Side-chain replacements in a nanobody designed against a Sneathiella four-helix-bundle protein

The target was a PA2169 family four-helix-bundle protein from Sneathiella.

Target sequence: MNAKAKESFIMPITTIETLSDLINICEDAREFYATAAYRTNSRSLGETFRRIASTRESVIINLRLHAHSIVGEASEEKIGNGRASDIFGPLKTEIDDMELTLVEKLERAENVALEQFREALKSEPPEATTNLIERQMQLLHETYFHIKFLKRHLGSAA

Starting nanobody, numbered sequentially along the chain: QLQLVESGGGLVQAGGSLRLSCTASGSPDVMGWFRQGPGKEREFVAVIFLSTGSTYYVDSVKGRFTISRDNAKNTLYLQMNSLKSEDTAVYYCAARRLTRGYWTDYWGKGTRVTVSS

Computed backbone of the complex, before any changes:
Amino acid sequence: MNAKAKESFIMPITTIETLSDLINICEDAREFYATAAYRTNSRSLGETFRRIASTRESVIINLRLHAHSIVGEASEEKIGNGRASDIFGPLKTEIDDMELTLVEKLERAENVALEQFREALKSEPPEATTNLIERQMQLLHETYFHIKFLKRHLGSAA
Amino acid sequence: QLQLVESGGGLVQAGGSLRLSCTASGSPDVMGWFRQGPGKEREFVAVIFLSTGSTYYVDSVKGRFTISRDNAKNTLYLQMNSLKSEDTAVYYCAARRLTRGYWTDYWGKGTRVTVSS
Repeated sequence: MNAKAKESFIMPITTIETLSDLINICEDAREFYATAAYRTNSRSLGETFRRIASTRESVIINLRLHAHSIVGEASEEKIGNGRASDIFGPLKTEIDDMELTLVEKLERAENVALEQFREALKSEPPEATTNLIERQMQLLHETYFHIKFLKRHLGSAA
Repeated sequence: QLQLVESGGGLVQAGGSLRLSCTASGSPDVMGWFRQGPGKEREFVAVIFLSTGSTYYVDSVKGRFTISRDNAKNTLYLQMNSLKSEDTAVYYCAARRLTRGYWTDYWGKGTRVTVSS
């Protein structure tokens, strides 16, 4: 108990770096799903991708709002300077391929994104940040379920 | 530890309706229903994501089954309408809970639904 309370007061910059990295992962995904929704020939897949992009935008907003609440205006530039993410971007060349192949790769990409959220929790951020990250993980996990569901449906129809 | 208690199974005629209930002893993040028919593997039926209210269904039950919850009673329901013989199965309530980045799955004992011709 006391050790956790001490840690929650000590590391705001590490927490901002963590949030910035997660924001970039989510931006990478949002851009992919928005692009895929526009380019896909399947109306149902396009609708699904638009919904995922919208949910991912909400995740980004929530992460940014929390990061801003920690740092204030003077440090807002740091929030945008996390590590670049290429988990989803390389999949843009796959959008015109078979739907099942794309969805299989998206399942793996979403699992990698969830692993990065889990990795962020291993740094033991303050409790408010931990709770915020876990709430966003629930939204990503719903996306992961949706992708797995699509994969199973497309596999059966083939 | 999260415990799940199902009820509401029984024998029903084809075309009939049945409502399954599942009461959780804790605060799950995701709840759903699976079923296992005779000689078959357990299959997904429906899920509700409690933070968003979003629901998902296997294709064979869309339009016939409705998953819902009663917030006040911490109880999950599955309303099953227009039942068919292929819906005969043991129905299992399932839940997931996220704690510090790790998901834990919980299962009920199951409740039997038999749909007769």

The effect of each replacement was inferred by modelling, so structures and outcomes alike were computed rather than measured.

1. W103S replaced a binder tryptophan that rested against target H141. The binder with this replacement was predicted to fall far short of the starting design. No reliable complex emerged, suggesting that a small hydroxyl side chain could not substitute for the broad indole surface beside the histidine.

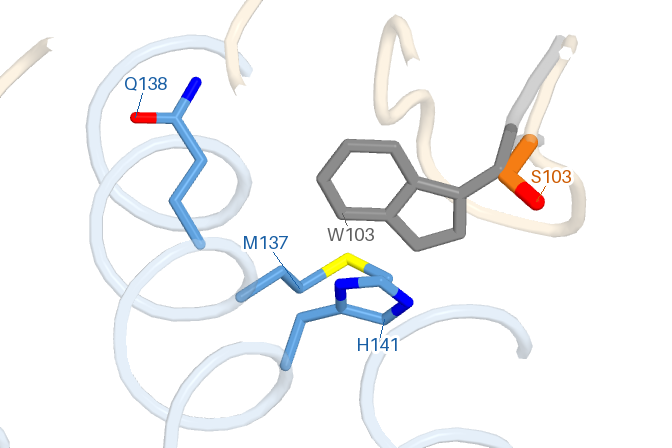
W103S is overlaid on the earlier pose near target M137, Q138 and H141, with the old side chain gray, the new one orange and target residues blue. Here and below, any dashes link polar atoms that lie close in one sampled model; the text goes by what most predictions agree on, which may be fewer bonds.

2. G101Q added a long polar side chain where the binder's backbone hydrogen-bonded to target R118 and E134. The variant's predicted binding was much weaker than that of the starting design. Its placement was uncertain, but glutamine may have crowded a loop that needed to approach the helices closely.

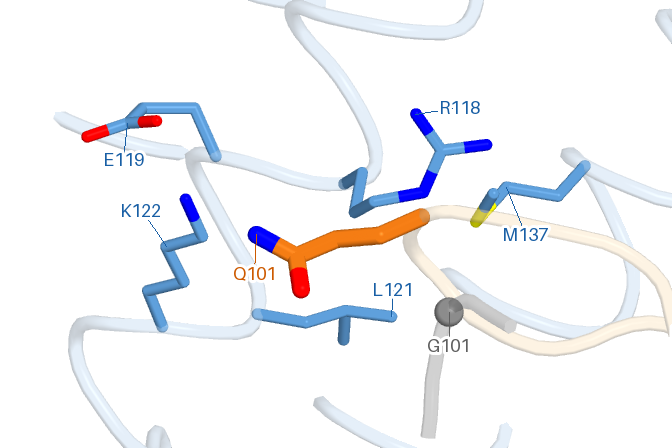
G101Q is overlaid on the earlier pose near target R118, L121, K122 and M137.

3. G101S made a smaller addition to the same glycine, whose backbone bonded to target R118 and E134. It counted as a heavy loss for predicted binding. The binder could not be placed reliably, perhaps because even serine was too large, or because the loop required backbone angles most accessible to glycine.

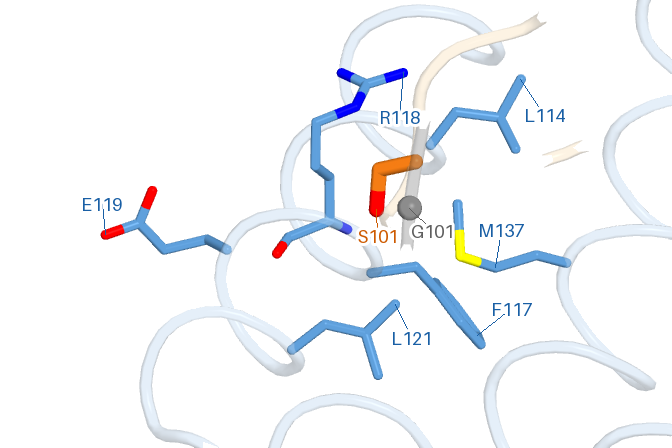
G101S is overlaid on the earlier pose near target F117, R118, L121 and M137.

4. F49Y added a hydroxyl to a binder ring lying against target E142 and F145. The variant was predicted to engage the target far less strongly than the starting design did. Its contacts were unresolved; the hydroxyl may have lacked room or a hydrogen-bonding partner.

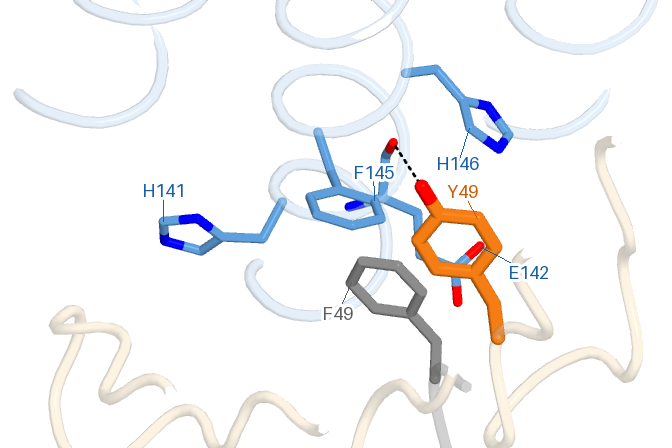
F49Y is shown with target H141, E142, F145 and H146.

5. R100G removed the side chain of a binder residue that hydrogen-bonded to target E134 through its backbone. In predicted binding, the variant greatly underperformed the starting design. No dependable pose was found. Glycine can make the same backbone bond, so that contact did not explain the loss, although added loop flexibility might.

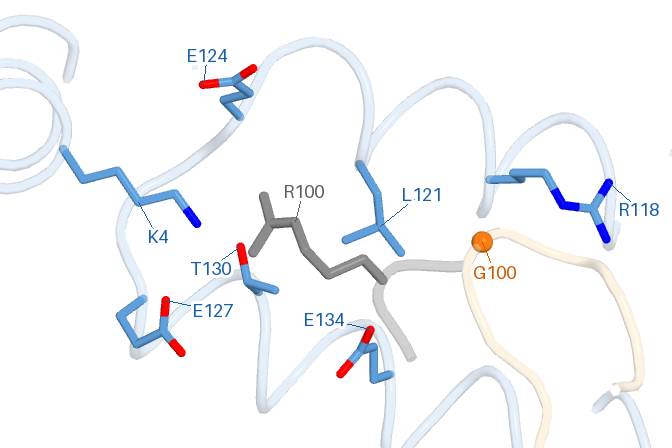
R100G is overlaid on the earlier pose near target R118, L121 and E134.

6. L98F put an aromatic ring in place of a binder leucine nestled against target E134 and M137. The variant's computed binding fell far below that of the starting design. It had no well-defined position on the target, possibly because the larger, rigid ring did not fit the space leucine had occupied.

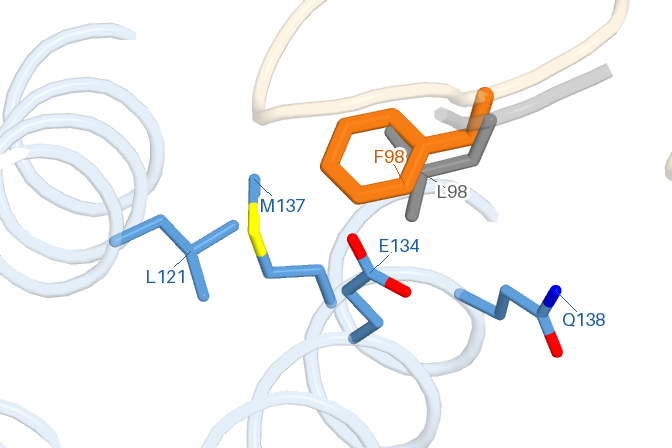
L98F is shown with target L121, E134, M137 and Q138.

7. W103H exchanged the binder tryptophan beside target H141 for a smaller, more polar ring. This was a major setback for predicted binding. As with serine, no trustworthy complex formed, which suggested that the position needed the size or hydrophobic surface of tryptophan and that aromaticity alone was insufficient.

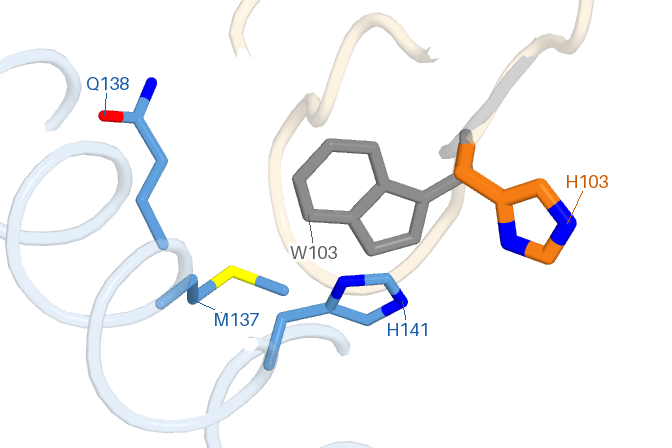
W103H is overlaid on the earlier pose near target M137, Q138 and H141.

8. S54Y replaced a binder serine that hydrogen-bonded to target E142. The variant was modelled as engaging the target much less strongly than the starting design did. Its pose remained uncertain. Tyrosine carries its hydroxyl at the far end of a bulky ring, which probably could not reproduce the short reach to the carboxylate.

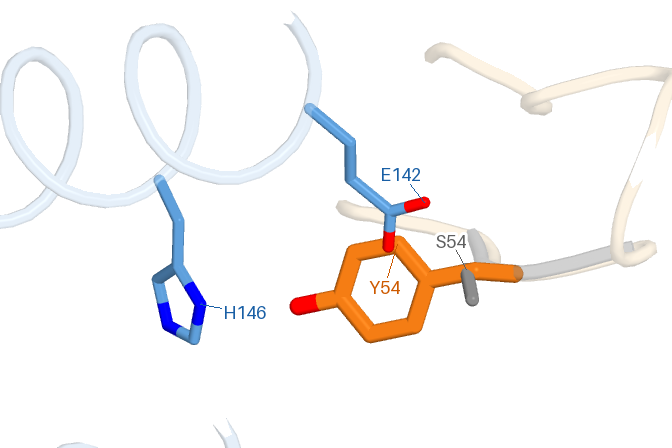
S54Y is overlaid on the earlier pose near target E142 and H146.

9. T99R placed a long, positively charged side chain where the binder's threonine only grazed target E134. The variant was predicted to outbind the starting design and became the working design. Arginine also made only marginal contact with E134, while binder D29 lost its packing against target Q138. These contacts did not explain the gain, though longer-range attraction to the glutamate was plausible.

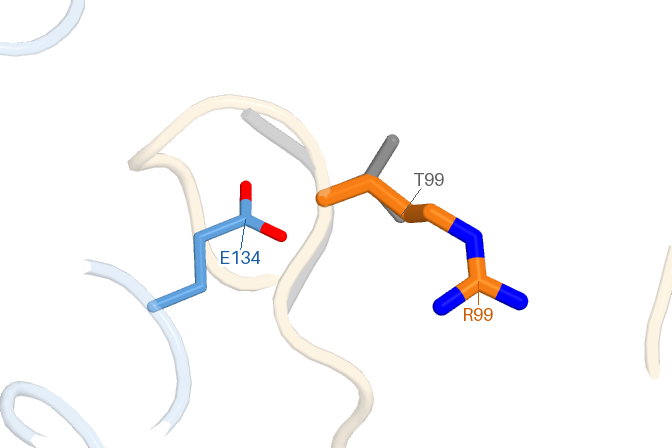
T99R is shown with target E134.

10. S54N, made with T99R in place, substituted an amide for the binder hydroxyl bonded to target E142. The variant's predicted binding surpassed that of the working design, and the replacement was kept. Asparagine preserved the hydrogen bond and also packed against E142. It apparently supplied extra contact without the bulk of tyrosine.

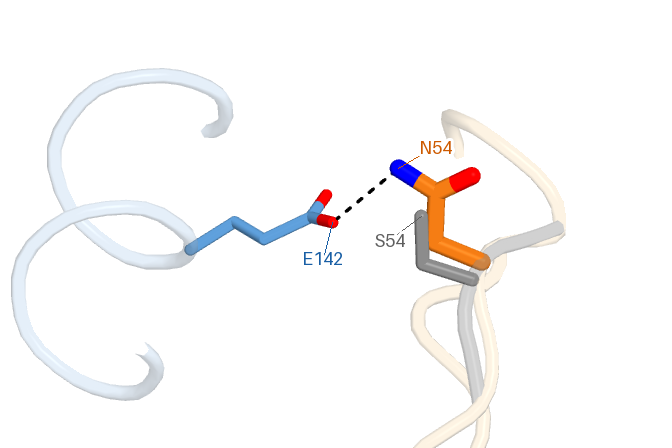
S54N is shown with target E142.

11. V30L lengthened a binder valine that scarcely reached target H141. It proved a large loss for predicted binding relative to the working design, S54N/T99R. Leucine likewise only brushed H141, leaving the result unexplained by interface contacts. The larger residue may have disturbed the nanobody's own loop packing.

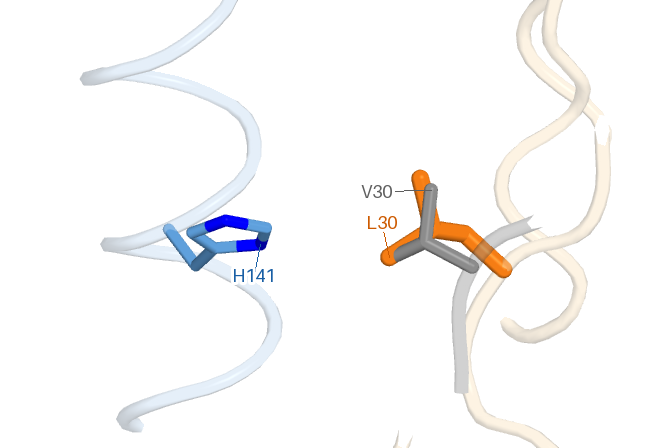
V30L is shown with target H141.

12. G101W introduced an indole at the binder glycine, whose backbone now hydrogen-bonded to target R118 alone. The variant was expected to engage the target far less strongly than the working design did. Like the glutamine and serine variants, it yielded no reliable pose, consistent with a loop that had no room for a side chain here.

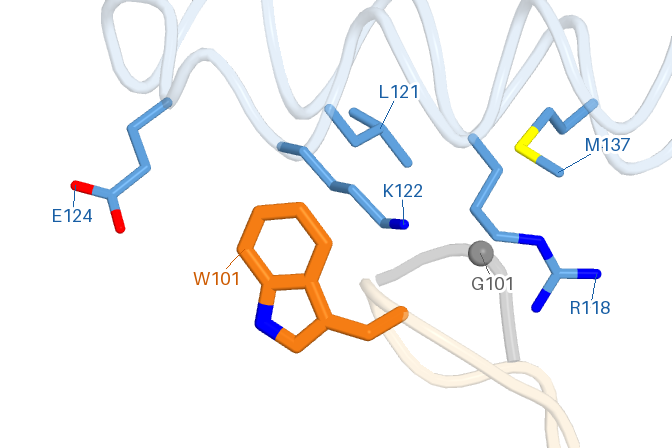
G101W is overlaid on the earlier pose near target R118, L121, K122 and M137.

13. W103S, this time in the S54N/T99R background, again removed the binder ring lying against target H141. The variant was predicted to underperform the working design by a wide margin. Its placement was again unresolved, so the retained replacements seemed unable to compensate for the missing tryptophan.

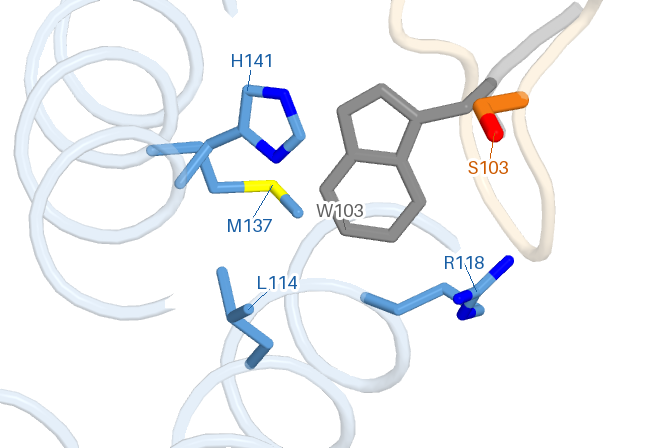
W103S is overlaid on the earlier pose near target L114, R118, M137 and H141.

14. Y102P replaced a binder tyrosine that leaned against target R118. The variant's modelled binding was far poorer than that of the working design. No convincing complex was obtained. Proline removed an aromatic face suited to arginine, and its constrained backbone may also have displaced the adjacent binder G101.

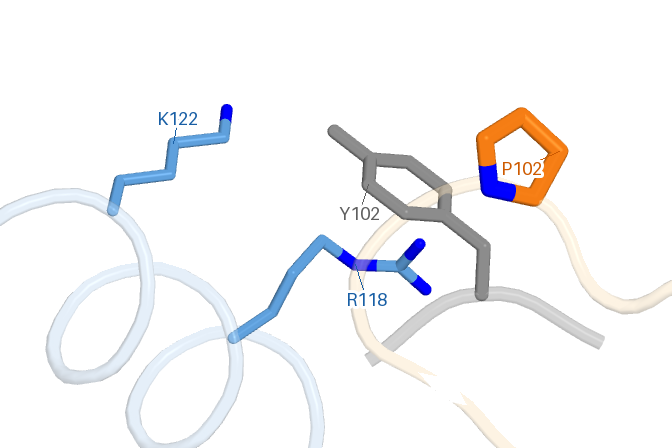
Y102P is overlaid on the earlier pose near target R118 and K122.

15. S51L put a larger, hydrophobic side chain on a binder position that had only slight contact with target Q138. This was a gain for predicted binding, and it joined S54N/T99R in the working design. Leucine packed against target R135, Q138 and L139, and binder G101 regained its backbone hydrogen bond to target E134. The benefit probably came from covering L139 and the aliphatic portions of its polar neighbours.

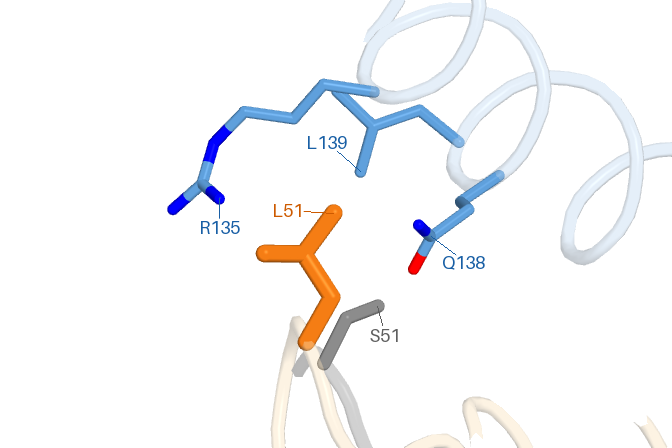
S51L is shown with target R135, Q138 and L139.

16. Y56D replaced a binder tyrosine that hydrogen-bonded to target E142 and lay against E142, F145 and H146. The variant was predicted to engage the target much less strongly than the working design did. Aspartate merely skimmed target H146 and F149. Loss of the ring and its hydrogen bond was the likely cause, perhaps compounded by repulsion from E142.

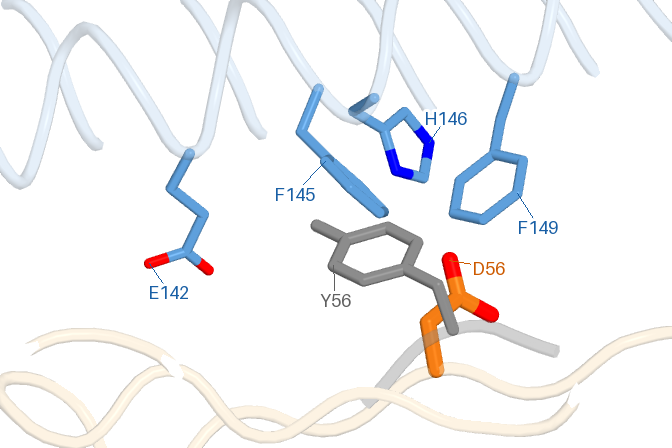
Y56D is shown with target E142, F145, H146 and F149.

17. L98I moved the branch point of the binder side chain that contacted target E134 and M137. The variant was predicted to roughly match the working design in binding and was not carried forward. Isoleucine packed against target H141 instead. Binder R100 gained packing against target L121 and a hydrogen bond to its backbone, while binder G101 lost its bond to target E134. These changes may have balanced out, with the site accommodating a leucine-sized residue more readily than phenylalanine.

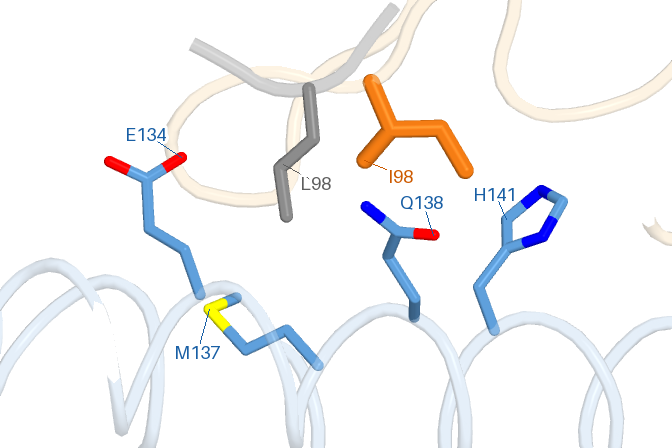
L98I is shown with target E134, M137, Q138 and H141.

The best design overall was S51L/S54N/T99R, which had a confidently modelled interface and far better predicted binding than the starting design.

Final sequence: QLQLVESGGGLVQAGGSLRLSCTASGSPDVMGWFRQGPGKEREFVAVIFLLTGNTYYVDSVKGRFTISRDNAKNTLYLQMNSLKSEDTAVYYCAARRLRRGYWTDYWGKGTRVTVSS

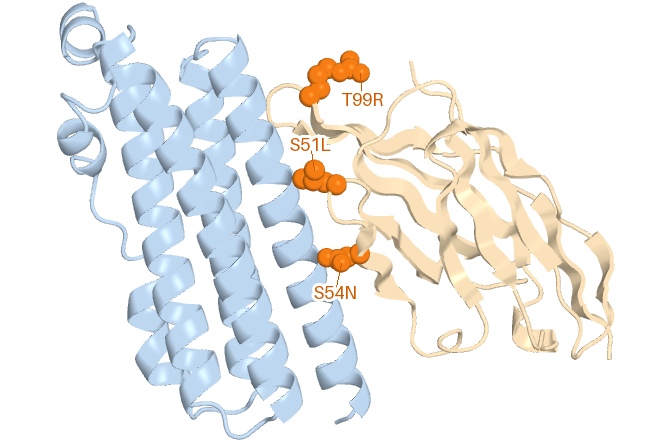
The final complex is shown with the target pale blue, the binder pale orange and the S51L/S54N/T99R side chains as orange spheres.

Taken together, the predictions favored a closely fitting binder loop against target R118, E134, M137 and H141. That loop did best with leucine or isoleucine at 98, arginine at 99 and 100, glycine at 101, tyrosine at 102 and tryptophan at 103. Around target E142, F145 and H146, they favored the rings of binder F49 and Y56, with a compact hydrogen-bonding residue at 54, preferably asparagine. Leucine at binder position 51 extended the packing to target R135 and L139. Binder T52, D59 and R96 hydrogen-bonded to target E142, H153 and H141, respectively, but were not varied.

The predictions disfavored every side chain tried at binder position 101, smaller residues at 103, glycine at 100, proline at 102 and aspartate at 56. They also argued against enlarging binder position 30 to leucine, 49 or 54 to tyrosine, or 98 to phenylalanine.